User: Which surface does this nanobody cover on NblA, the cyanobacterial phycobilisome degradation protein?

Target: MNVISQIAKQALATGYLTLEAEERLRLLLQQTEYGLEDFQAFMLLQKEAMKGRVRQESRELWRSHQHITAAV

Starting nanobody: QVQLQESGGGLVQPGSSLRLSCAASGFNFDDYLMHWVRQAPGKGPEWVSSISGKYGAKNYATSVKGRFSISRDNPSKTLYLQMNSLRPEDSAVYYCAAIYIASDSLFLEDGDYRGQGTQVTVSS

Computed backbone of the complex, before any changes:
Amino acid sequence: MNVISQIAKQALATGYLTLEAEERLRLLLQQTEYGLEDFQAFMLLQKEAMKGRVRQESRELWRSHQHITAAV
Amino acid sequence: QVQLQESGGGLVQPGSSLRLSCAASGFNFDDYLMHWVRQAPGKGPEWVSSISGKYGAKNYATSVKGRFSISRDNPSKTLYLQMNSLRPEDSAVYYCAAIYIASDSLFLEDGDYRGQGTQVTVSS
């Protein structure tokens, strides 16, 4: 069962990474065994999130809190 | 200010062992998932192994599982890869790398820190 891969692929398919999904990924990467498929899916998710092709709920909340002035 | 410096590579015969080290500085080592990536000439990067920060969960690519052992020493900010039963297909430049996974937001940091690499050559 490739739980990290399932979460990452769902976020890739929807284009959106929720706070809940992100927290699950963080915990699984720190505390569980995973294989190549899981790690590859996570790295692809990171790449697509950095490009903006996957929106992150956490980043959007962080950006709206931090950055009213830079939009001016 | 971030530095990752690999060492321990060399030219060895098949069946030999090598131990790679990676000295890290400039970031809170415990907050990062550390991993090894290797790249052979003419090929793309290949993930080898990873180890989580505080809990030390270890993971391996199928091609190296049972032969390689990853470890870290958080007080000295050092990552290790013990490579046993080396084969010619293990020949590559091995890079130490770090991904931020602490509590705020994944991917907030520009989180692909990578060293300059150390060459491992296994020659029959």

Model: It covers a largely helical surface, with hydrophobic target residues L29, F39, F42 and M43 alongside polar E22, R26, Q30 and Q46, plus the loop around Y34. Numbering runs sequentially along each chain, without an antibody scheme. All structures and outcomes here are computed, and none is measured in a lab.

User: What do S103D and G111N do in the binder's CDR3?

Model: S103 grazes target R26, and G111 has no lasting contact. The design is predicted to bind more tightly and becomes the current lead. D103 forms a backbone hydrogen bond to R26, N111 brushes target M43, and binder I101 settles against R26 and L29. Aspartate may suit the positive arginine, though neither mutation is tested alone.

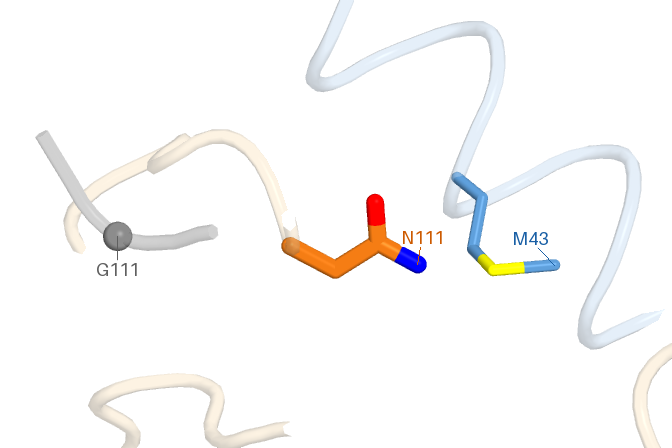
G111N near target M43, with the old binder overlaid on the new pose (old side chain gray, new orange, target blue). Here and below, any dashes link polar atoms that lie close in one sampled model; the text counts only contacts that most of the models share.

User: What about L108N and D110V?

Model: In the current lead, L108 lies against target F42, L45, Q46, A49 and Q56, while D110 skims M50. Predicted binding is weaker, and no reliable pose emerges. Asparagine may be a poor match for that largely hydrophobic patch.

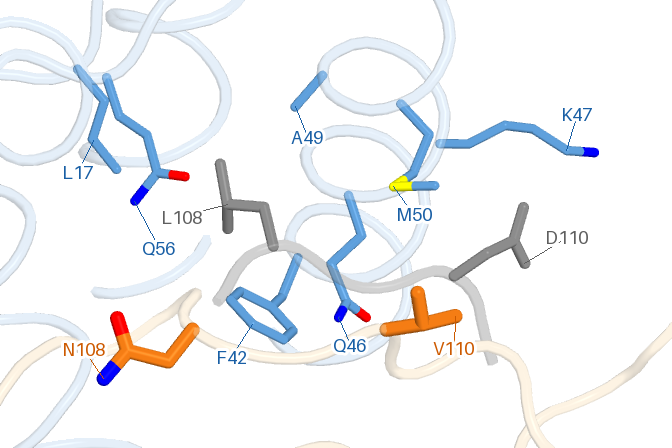
L108N and D110V, placed on the earlier pose near target F42, Q46 and M50.

User: And D31E with D103S?

Model: D31 in CDR1 has no regular partner, and D103's backbone bonds to target R26. This design is predicted to bind more weakly. E31 stays uninvolved and S103 keeps the bond, so contacts don't explain it, although lost charge attraction might.

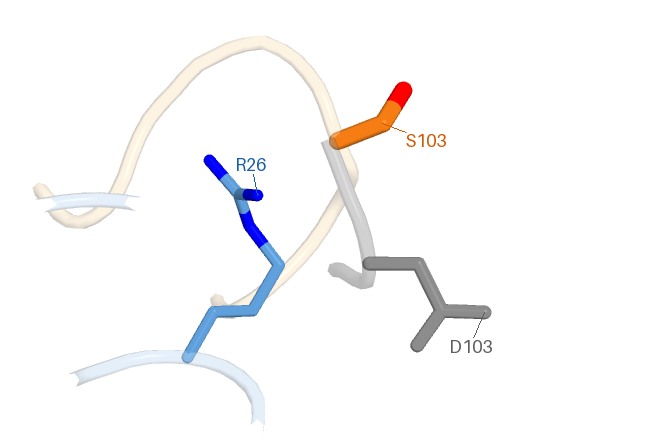
D103S beside target R26, with the old binder overlaid on the new pose.

User: How do I99L and L108H fare?

Model: I99 touches target F39 and F42, and L108 covers the patch around F42 and L45. The pair weakens predicted binding. L99 keeps only F42, H108 merely grazes M50, and binder F107 picks up target L17. Reduced hydrophobic packing is a plausible cause.

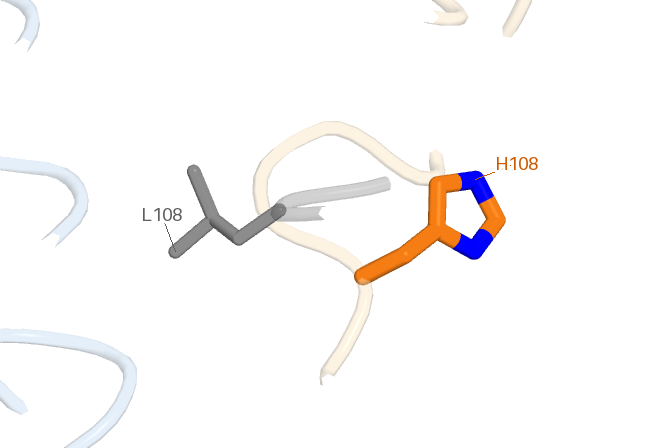
L108H, with the old binder overlaid on the new pose and no target residue near enough to draw.

User: What if I99L comes with A102Y?

Model: I99 rests on target F39 and F42, while A102 just reaches R26 and Q30. The design is predicted to bind much more weakly, with no dependable pose. Tyrosine may be too bulky at 102, but I99L could contribute.

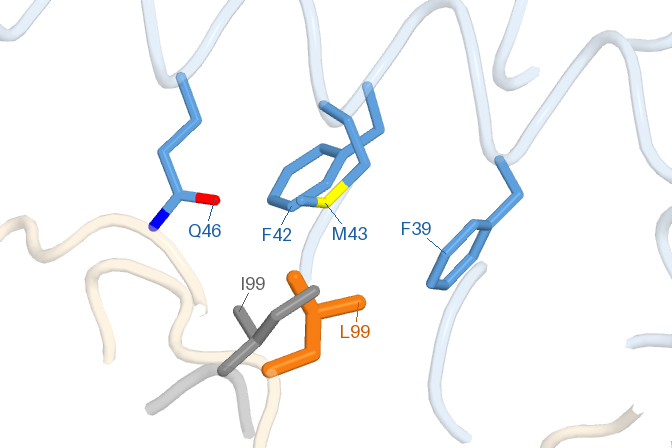
I99L among target F39, F42, M43 and Q46.

User: What happens with I101F and A102E?

Model: I101 sits against target R26, L29 and Q30, and A102 lightly touches R26 and Q30. Predicted binding falls sharply. The pose is uncertain, so crowding by two larger side chains is only a guess.

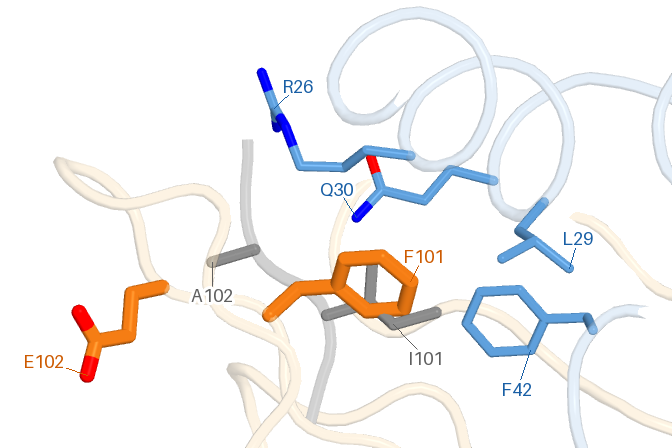
I101F and A102E near target R26, L29, Q30 and F42.

User: And L106D with L108W?

Model: L106 contacts target E22, R26 and F42, and its backbone bonds to Q56; L108 occupies the F42 patch. This design is expected to bind more weakly. W108 fills the patch and hydrogen-bonds to E22, but D106 loses its hold, perhaps repelled by that same glutamate.

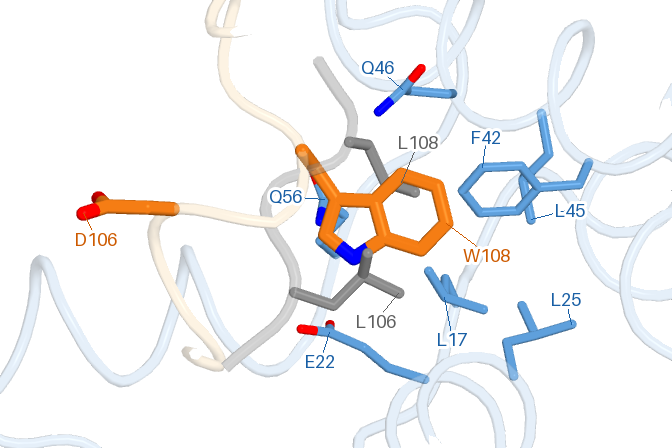
L108W and L106D with target L17, E22, F42 and Q56.

User: What do L33P and H35L do in CDR1?

Model: Both original residues touch target F39, and L33 also meets L29. The design is predicted to bind far more weakly and has no trustworthy pose. Proline may distort the strand, and leucine removes a polar ring at 35.

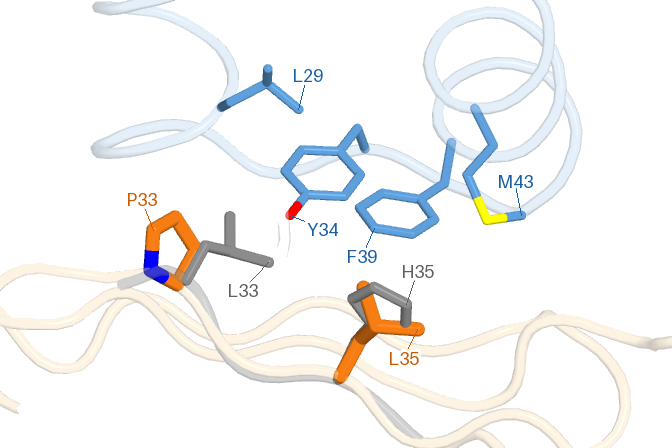
L33P and H35L, placed on the earlier pose near target L29, Y34, F39 and M43.

User: How about N59F and D110Y?

Model: N59 in CDR2 hydrogen-bonds to the backbone of target T32 and Y34, and D110 skims M50. Predicted binding is about the same, so neither is kept. The pose shifts: F59 lies along target Y34, G35, L36 and F39, Y110 meets M50, and binder W47 loses G35 and L36. Gains and losses may cancel.

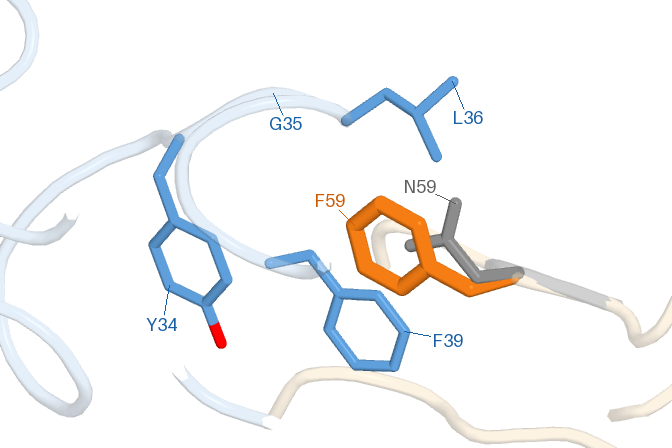
N59F by target Y34, G35, L36 and F39, with the old binder overlaid on the new pose.

User: What about H35Y and A102G?

Model: H35 leans on target F39, and A102 grazes R26 and Q30. The design is predicted to bind more tightly, and both mutations join the current lead. Y35 keeps F39. The backbones of binder G102 and D104 bond to R26, and that of I101 to Q30, although I99 and I101 lose some packing. Glycine may let the loop settle, or tyrosine may fit F39 better.

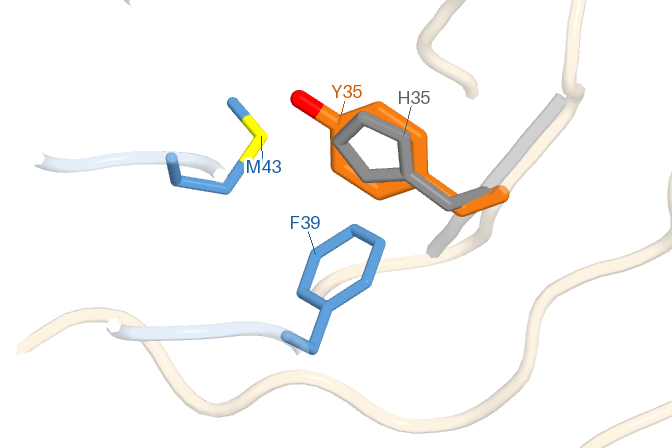
H35Y beside target F39 and M43.

User: And D103S with F107M?

Model: D103 now only brushes target R26, while F107 holds the patch of F42, L45, Q46, A49 and Q56. Weaker binding is predicted. S103's backbone bonds to R26, but M107 just skims Q46 and R59, suggesting that the ring fills this patch better.

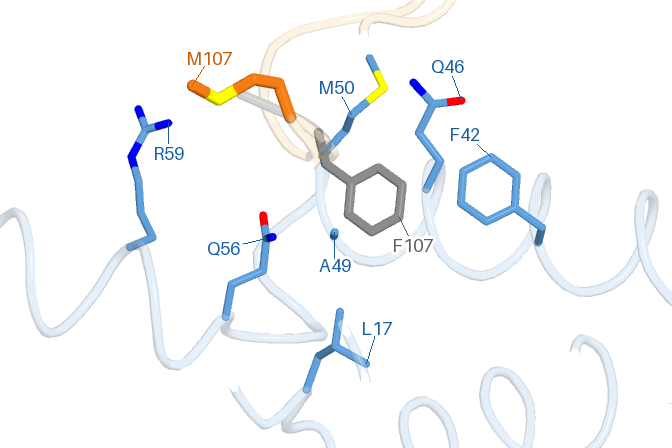
F107M with target F42, Q46, A49, Q56 and R59.

User: What do D103R and D104I do?

Model: Both aspartates sit by target R26, with D104 bonding through its backbone. The design is predicted to bind much more weakly. R103 still grazes R26, I104 meets target W62, and binder L106 loses R26 and F42. Trading two negative charges for a positive one beside arginine is probably unfavorable.

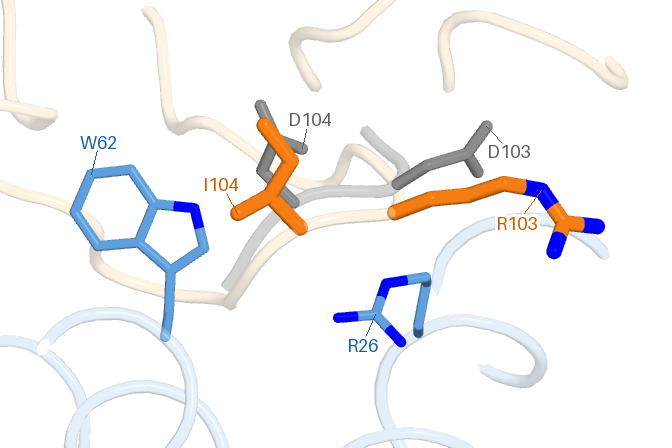
D104I and D103R near target R26 and W62.

User: How do L33A and G102T fare?

Model: L33 touches target L29, and G102's backbone bonds to R26. Modelled binding weakens. A33 has no stable contact, T102's backbone bonds to Q30 instead, and binder I101 and D104 lose their backbone bonds. A branched side chain may reshape the loop.

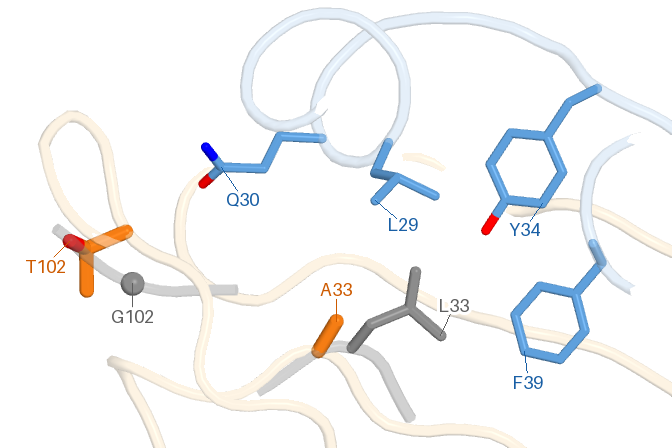
G102T and L33A with target L29, Q30, Y34 and F39.

User: And L33N with N59K?

Model: L33 meets target L29, while N59 bonds to the backbone of T32 and Y34. Predicted binding is far weaker, without a reliable pose. Asparagine may suit L29 poorly, and lysine may be too long to preserve those bonds.

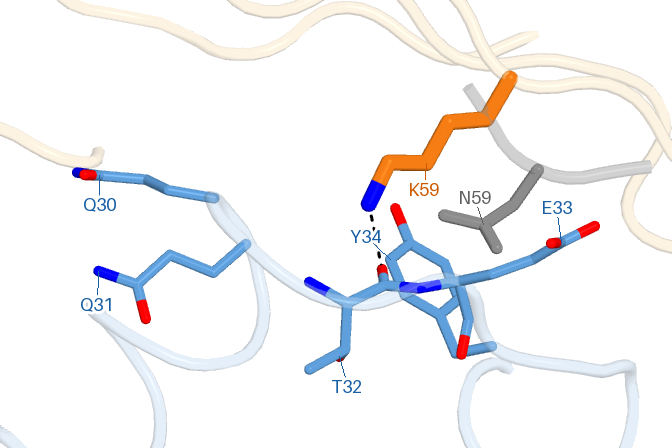
N59K beside target Q30 through Y34.

User: What about S52Q and S105N?

Model: S52 hydrogen-bonds to the backbone of target Q30, and S105 to target S58. This design is predicted to bind much more weakly. Both replacements touch the same partners without bonding, and binder N59 loses its bond to T32. The longer polar groups may be misplaced, with little gained in return.

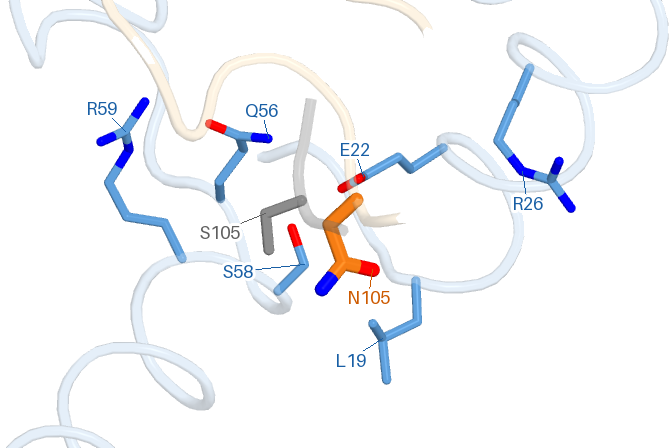
S105N near target E22, R26, Q56, S58 and R59.

User: What happens with I99T and N111I?

Model: I99 contacts target F42, M43 and Q46, and N111 hydrogen-bonds to Q46. Predicted binding hardly changes, and the current lead stays. T99 now bonds to Q46 while I111 brushes Q46 and M50, so one position may compensate for the other.

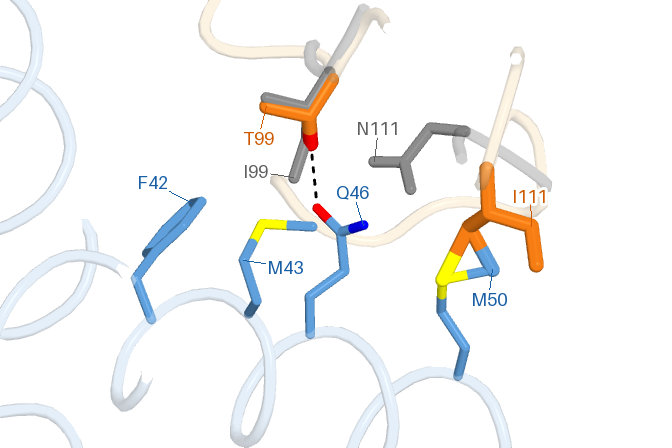
I99T and N111I with target F42, M43, Q46 and M50.

User: And Y35H with D103S?

Model: Y35 rests on target F39, and D103 grazes R26. Restoring the starting residues makes predicted binding far weaker. Both contacts persist, but binder L106 loses R26 and N111 loses its bond to Q46. Since G102 remains, the result suggests that Y35, D103 or both matter.

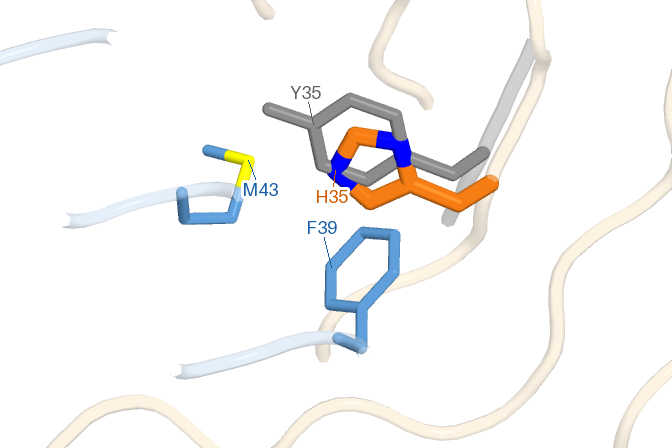
Y35H beside target F39 and M43.

User: How about S52F and L108A?

Model: S52 bonds to target Q30's backbone, and L108 now lies against target R59. The design is predicted to bind more tightly and becomes the current lead. F52 presses on Q30, and A108 skims M50 and R59. Binder I101 regains L29 as L33 loses it, and D112 bonds to Q46. A broad ring may repay the lost hydrogen bond where glutamine does not, and L108 may be dispensable once F107 holds the patch.

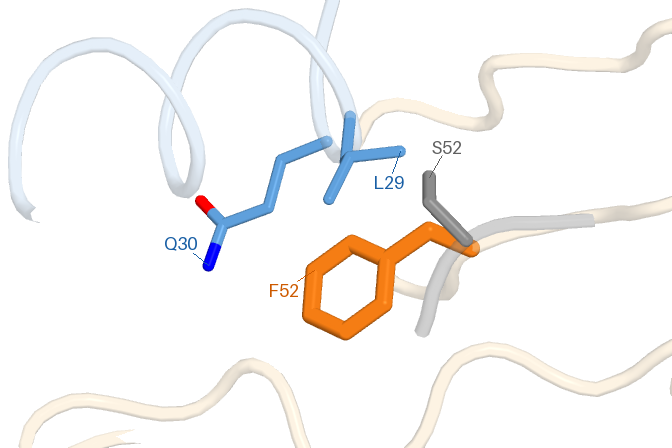
S52F next to target L29 and Q30.

User: What do Y35F and L106N do?

Model: Y35 touches target F39. L106 lies against E22 and F42, with backbone bonds to E22 and Q56. The design is predicted to bind far more weakly. F35 meets F39 and M43, N106 holds only a bond to Q56, and binder D104 and S105 lose their bonds. Leucine may anchor the loop, though the missing tyrosine hydroxyl could also matter.

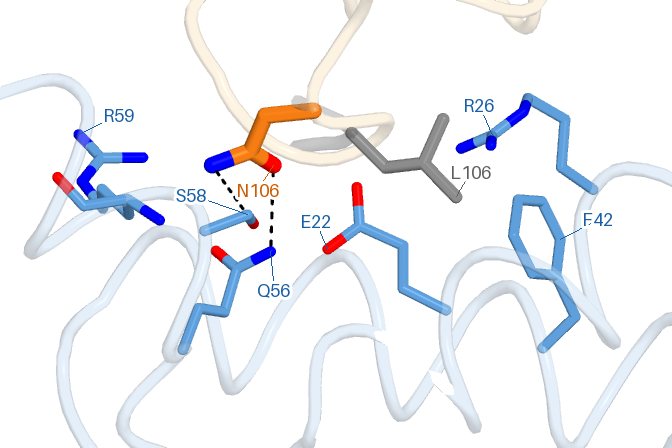
L106N among target E22, R26, F42, Q56 and S58.

User: Which design is best overall, and what does this target want?

Model: The best carries H35Y, S52F, A102G, S103D, L108A and G111N. It is predicted to bind far more tightly than the start, with a confidently modelled interface.

Its sequence: QVQLQESGGGLVQPGSSLRLSCAASGFNFDDYLMYWVRQAPGKGPEWVSSIFGKYGAKNYATSVKGRFSISRDNPSKTLYLQMNSLRPEDSAVYYCAAIYIGDDSLFAEDNDYRGQGTQVTVSS

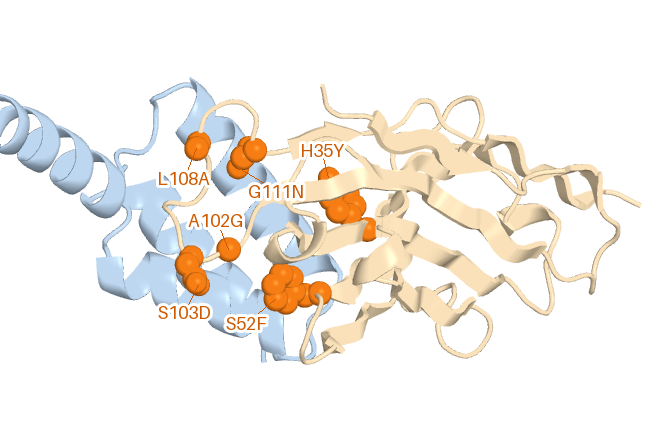
The whole final complex, with the target pale blue, the binder pale orange and side chains that differ from the start as orange spheres.

Because mutations come in pairs, individual preferences are inferences. The predictions favor a hydrophobic core: binder Y35 and W47 on target F39, with I101, L106 and aromatic F107 around F42. Binder I99 joins them, although threonine is tolerated there alongside N111I.

Around that core, they favor binder F52 against target Q30, glycine at 102 and aspartates at 103 and 104 near R26. Short polar side chains supply hydrogen bonds: binder S50 and N59 to the target's Y34 loop, S105 to S58, and N111 and D112 to Q46.

They disfavor bulk at binder 102, positive charge near target R26, polar replacements for L106, and giving up F107's ring or the tyrosine at 35. Designs replacing L33 with proline, alanine or asparagine also fare poorly. Position 108 appears to depend on context, favoring leucine while it covers the F42 patch and accepting alanine once F107 sits there.